User: What surface does this minibinder cover on its target, a bacterial alpha/beta hydrolase family protein?

Target: MWLAGFSFGSYISIAHARQLDAAALISVAPPVGRWPFDALALPGCPWLVVQGENDEVVDPQAVFDFVERLESKPVLIRMPDTGHFFHRRLMDLRGAVRHAIRGWLPPPREVT

Starting binder: RSILDAPLPLPPPPAGERRRVRRVGDAVVIDYESPADGRRLRVEVIPLPGAPPLSPRDARRVELLIFLLAAAFRDGPSPPGEERRFAFFF

Expert: It covers a largely hydrophobic patch. The binder's first helix lies across target F6, F85, L90, L93 and V97, reaching R94 and R98. Its fourth strand pairs with the target backbone at W2, A4 and F6, and a loop rests on target F8 and I12. All structures and binding outcomes here are computed, not measured.

User: What does the mutation pair A71->E/P79->D do? A71 grazes target R94, and P79 rests on target P106.

Expert: The variant ranks about level, so the starting design remains the baseline. E71 forms a salt bridge with R94 while D79 loses steady contact, and the effects may cancel.

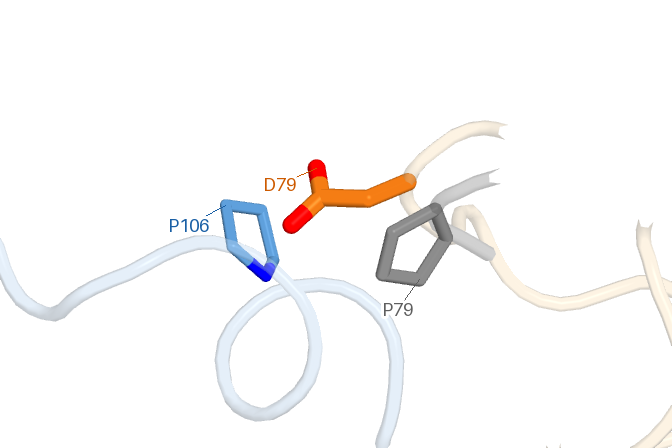
P79->D near target P106, with the old side chain gray, the new one orange and target residues blue. These views use one predicted model apiece and draw its polar contacts as dashes; the description keeps to bonds found in a majority of the models.

User: And L48->P/R61->Y? L48 covers target F8 and I12, while R61 lies against target F85 and hydrogen-bonds to H87.

Expert: This comes out behind in the prediction and is dropped. The model cannot place the binder reliably, so the new contacts and the cause are uncertain.

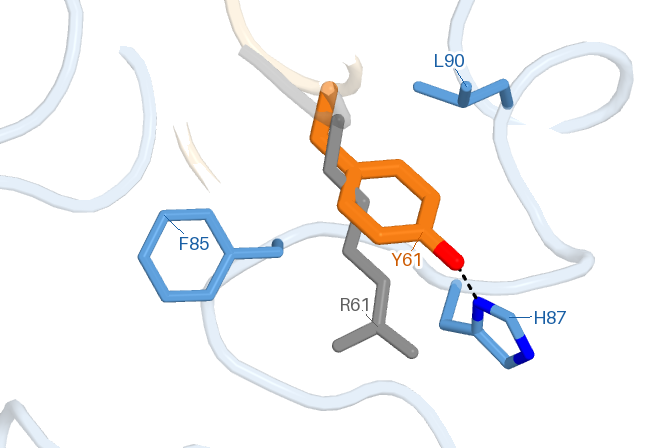
R61->Y with target F85, H87 and L90.

User: Loop residue G76 only brushes target L105. What about G76->Q?

Expert: It is expected to enhance affinity and becomes the baseline. Glutamine hydrogen-bonds to the target's R98 backbone and contacts I101 and L105, probably using space that glycine leaves empty.

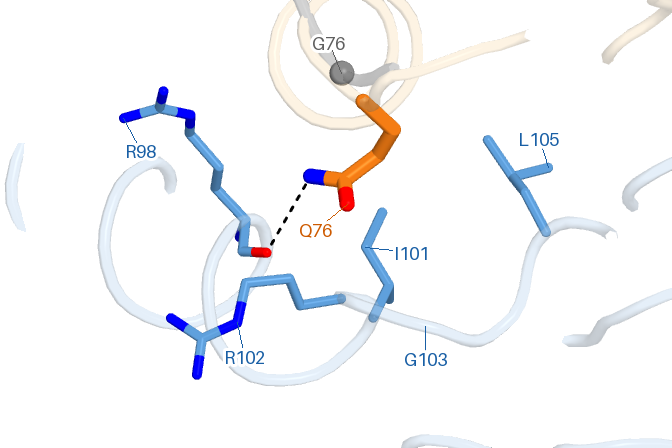
G76->Q with target R98, I101 and L105.

User: How does D75->E/F86->L/A87->V fare? D75 forms a salt bridge with target R94, binder F86 touches target W2, and A87 pairs with the target strand.

Expert: The variant ranks higher, and all three mutations carry forward. The longer E75 bridges to both R94 and R98, L86 adds target L3, and V87 adds M1 and L3. Charge pairing and fuller packing may both help, but their shares cannot be separated.

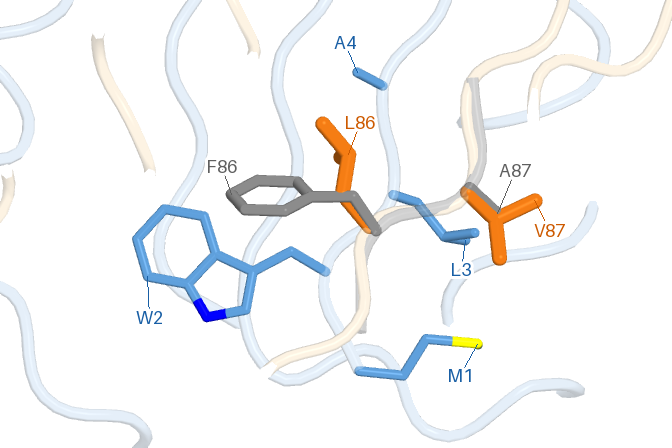
A87->V and F86->L with target M1, W2, L3 and A4.

User: Helix residue V62 sits against target F6 and F85. What happens with V62->D?

Expert: It is predicted to destabilize the complex greatly and is discarded. Aspartate hardly reaches F6, and binder A51, P52 and L54 lose contacts. Burying a charge among aromatic rings is probably costly.

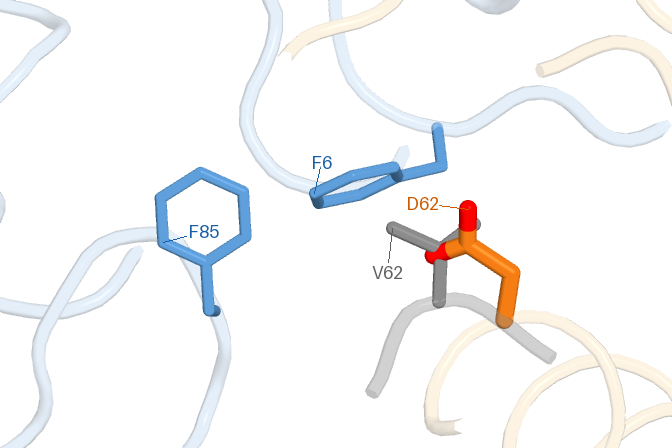
V62->D with target F6 and F85.

User: And P52->W/R85->V? P52 touches target W35, while binder R85 contacts target M1 and pairs with the W2 backbone.

Expert: The pair is inferior by the score, so the baseline stays. V85 keeps those contacts, but W52 finds no steady partner. Either mutation could be responsible.

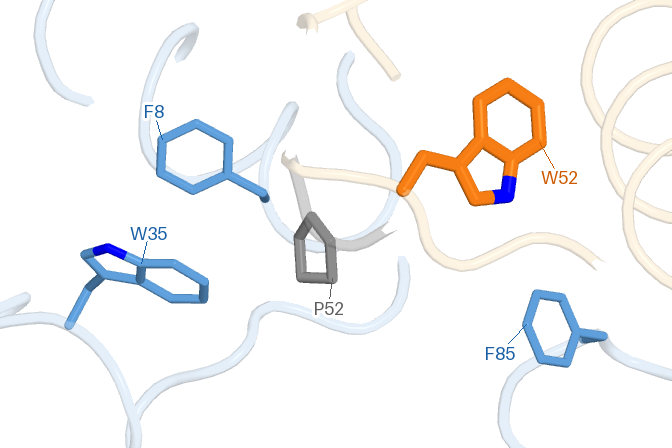
P52->W with target F8, W35 and F85.

User: What about L48->F/Q76->Y? L48 lies on target F8 and I12, and Q76 now touches target W2 and hydrogen-bonds to the I101 backbone.

Expert: It ranks far lower and is set aside. F48 keeps its partners and Y76 bonds to the target's R98 backbone, but binder L65 and L69 lose some packing. The added bulk may shift the helix.

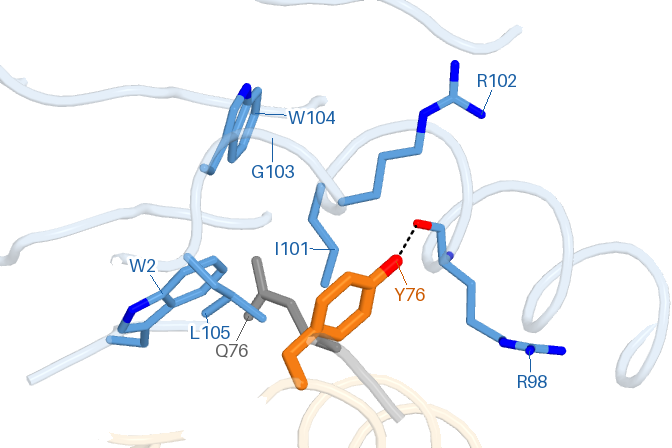
Q76->Y with target W2, R98, I101, R102 and L105.

User: Strand residue F88 covers target A4, G5 and F6. How does F88->W do?

Expert: It is expected to reduce affinity and is not kept. Tryptophan reaches target V28 but leaves F6 here, suggesting that the larger ring fits less well.

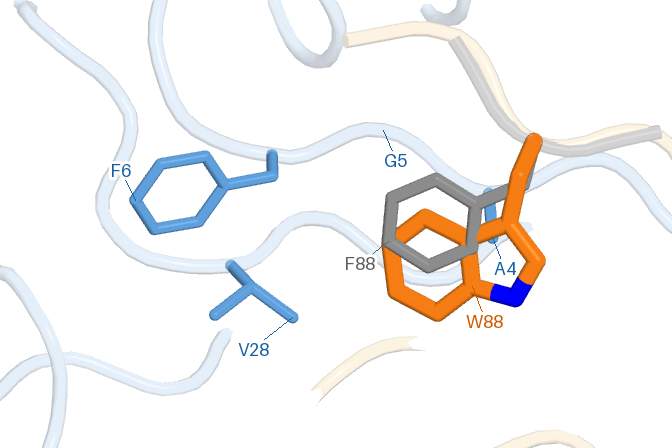
F88->W with target A4, G5, F6 and V28.

User: And A72->Y, where alanine nestles against target V97 and R98?

Expert: That comes out far behind in the prediction, so alanine stays. Tyrosine bonds to the R98 backbone and touches target I101, but binder L69 loses target L93 and V97. The ring probably props the helix away.

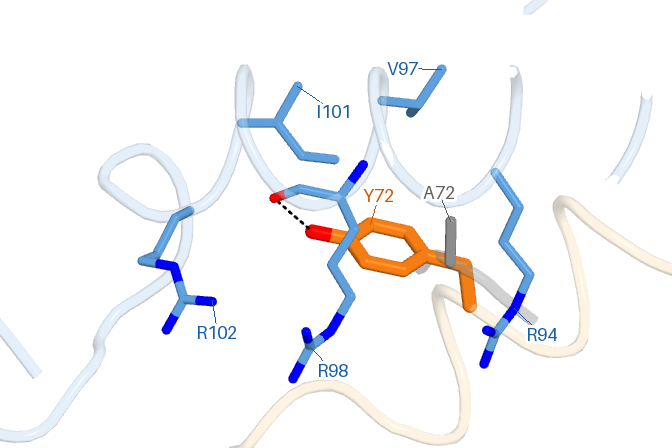
A72->Y with target R94, V97, R98 and I101.

User: L68 contacts target L90, M91 and R94. What does L68->Q do?

Expert: It is predicted to stabilize the complex and joins the baseline. Glutamine hydrogen-bonds to R94, and binder A71 and A72 also settle against that arginine. This edge of the patch seems to suit a polar side chain.

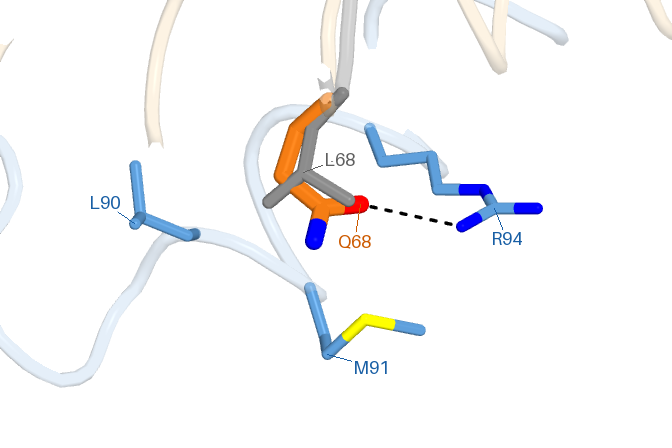
L68->Q with target L90, M91 and R94.

User: How about R84->Y/F88->H? R84 touches target L105, and F88 lies over target A4, G5 and F6.

Expert: The variant is far inferior by the score and is dropped. Y84 keeps L105, but H88 loses F6. A smaller, polar ring may suit this hydrophobic site poorly, though Y84 could contribute.

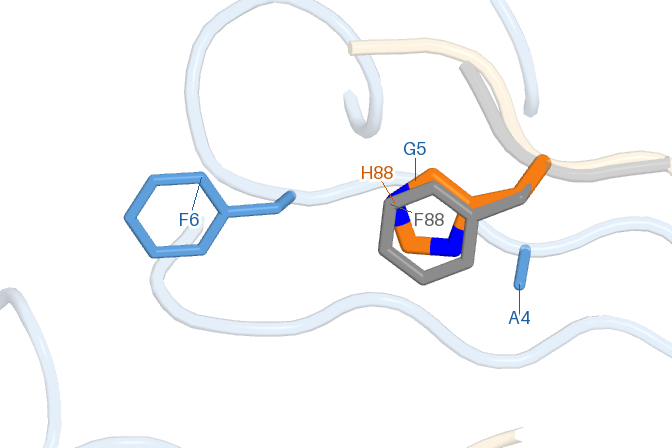
F88->H with target A4, G5 and F6.

User: And L54->F/L69->I/F89->H? L54 meets target F85, L69 meets target L93 and V97, and F89 pairs with the target strand while touching G9 and S13.

Expert: Predicted affinity is essentially unchanged, and the baseline stands. F54 adds target F6, I69 trades V97 for V28, and H89 preserves its contacts. Backbone pairing may matter more than ring identity at 89.

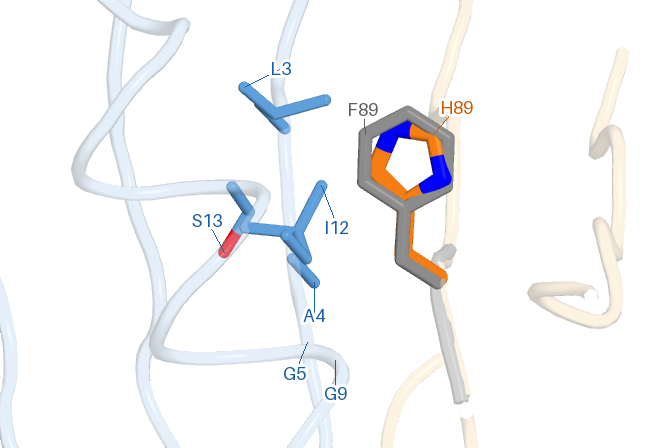
F89->H with target A4, G9 and S13.

User: What of R61->M/V87->I/F88->W? R61 hydrogen-bonds to target H87, V87 touches target M1 and L3, and F88 covers target A4 through F6.

Expert: These are expected to reduce affinity sharply, and none is kept. M61 gains target L90 but loses the hydrogen bond, while I87 and W88 retain their partners. The lost bond may add to the penalty that W88 shows alone.

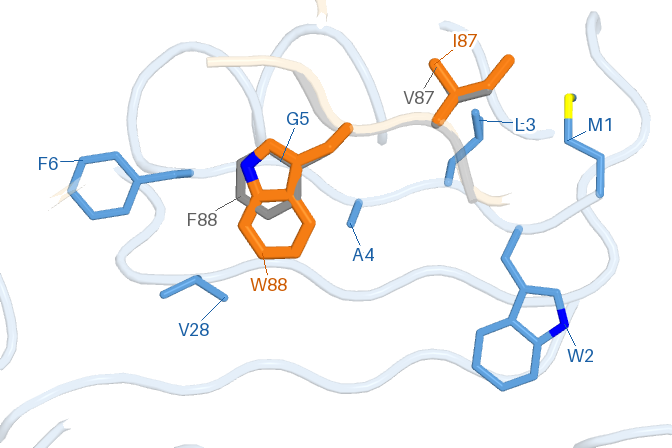
V87->I and F88->W with target M1, L3, A4 and F6.

User: D58 rests on target F85, and R84 on target L105. What about D58->W/R84->V?

Expert: The pair ranks much lower and is discarded. W58 still touches F85, V84 scarcely reaches L105, and binder A51, P52 and L54 lose contacts. Tryptophan may displace that loop, but its effect is not isolated.

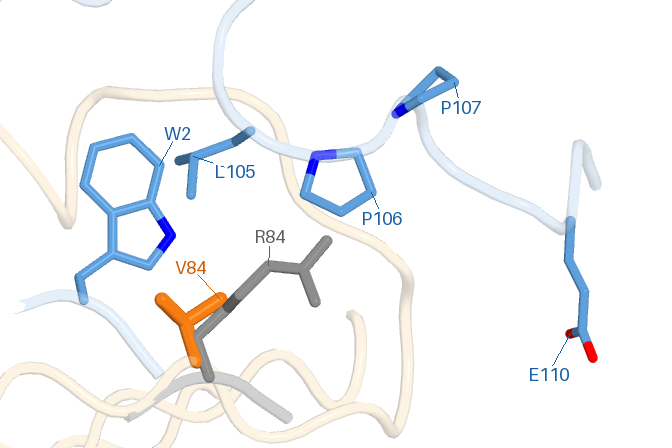
R84->V with target W2, L105 and P106.

User: And P52->S/L69->I? P52 touches target W35, and L69 touches target L93 and V97.

Expert: The prediction is roughly a tie, so the baseline holds. S52 has no steady contact and I69 keeps only L93. Q68 also loses its hydrogen bond, so none of the lost contacts appears essential.

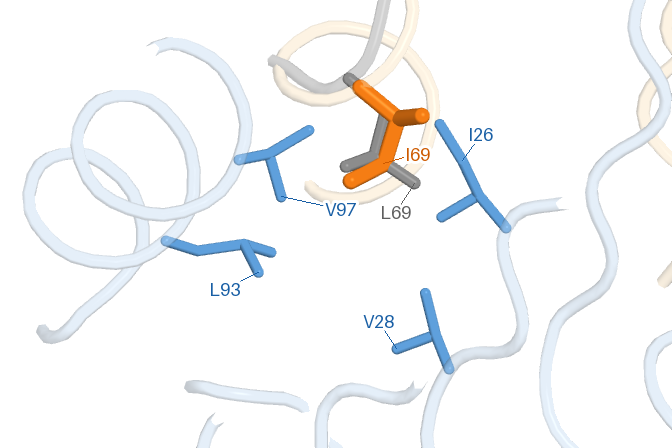
L69->I with target V28, L93 and V97.

User: What happens with F73->L/E82->D? F73 leans on target W2, and E82 has no lasting target contact.

Expert: The variant is superior by the score and becomes the baseline. L73 still touches W2 and D82 remains free, so the contacts do not explain the gain.

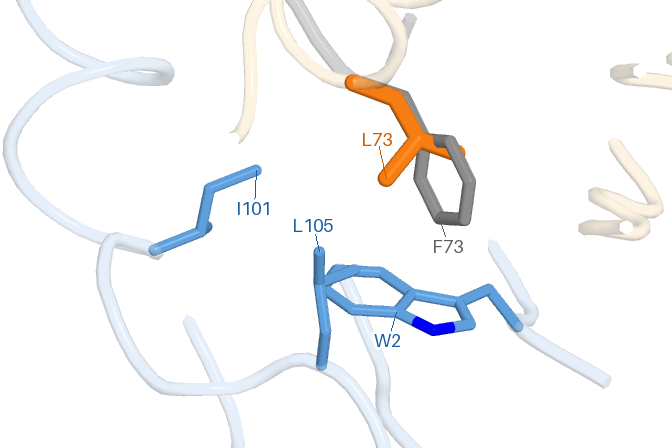
F73->L with target W2, I101 and L105.

User: How does L73->E/P80->Y/D82->E compare? Of these, only L73 steadily contacts the target, at W2.

Expert: It is predicted to destabilize the complex strongly and is dropped. E73 stays on W2, Y80 finds no partner, and E82 forms a salt bridge with target R109. A charge beside hydrophobic W2 may outweigh that bridge.

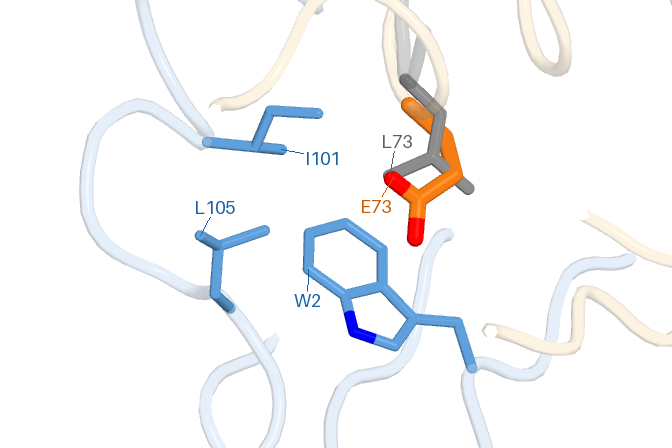
L73->E with target W2, I101 and L105.

User: And A51->W/D58->I/E75->R? A51 touches target F8, D58 touches target F85, and E75 bridges to target R94 and R98.

Expert: This falls far behind in the prediction and is not kept. W51 only skims F8, I58 keeps F85, and R75 loses both salt bridges. Repulsion from the target arginines is a plausible contributor.

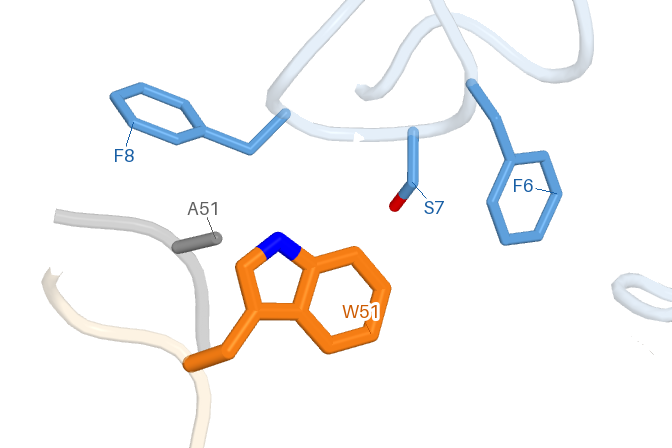
A51->W with target F6, S7 and F8.

User: Which design is best overall?

Expert: The baseline carrying Q68, L73, E75, Q76, D82, L86 and V87 ranks far higher than the start, with a confidently predicted interface.

Final binder: RSILDAPLPLPPPPAGERRRVRRVGDAVVIDYESPADGRRLRVEVIPLPGAPPLSPRDARRVELLIFQLAAALREQPSPPGDERRLVFFF

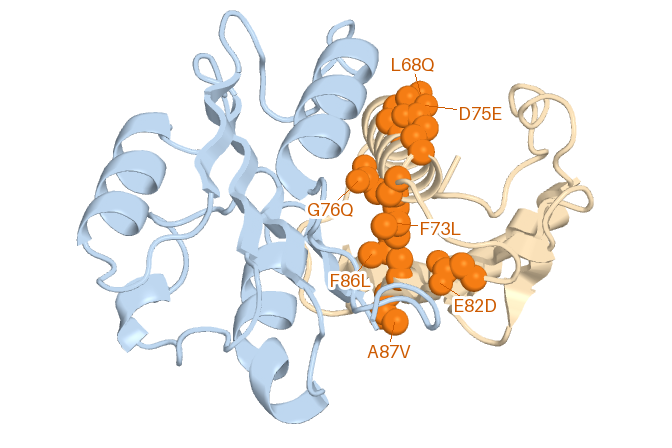
The final complex, with the target pale blue, the binder pale orange and changed side chains as orange spheres.

User: What does this target want from a binder?

Expert: The predictions favor a hydrophobic helix face, with V62, L65 and L69 on the target's aromatic and aliphatic patch, a small A72, and L73 against target W2. They also favor a strand paired with the target backbone, carrying L86, V87 and especially F88.

At the rim, the favored side chains are polar: Q68 beside target R94, acidic E75 between R94 and R98, and Q76 near the R98 backbone. Binder R61 at target H87 and L48 on target F8 and I12 seem worth keeping, though neither changes alone. Positions 52 and 89 appear more tolerant.

The clearest things to avoid are an acid at 62, a bulky ring at 72 and tryptophan at 88. Combined mutations also argue, less firmly, against histidine at 88, an acid at 73 and a positive charge at 75.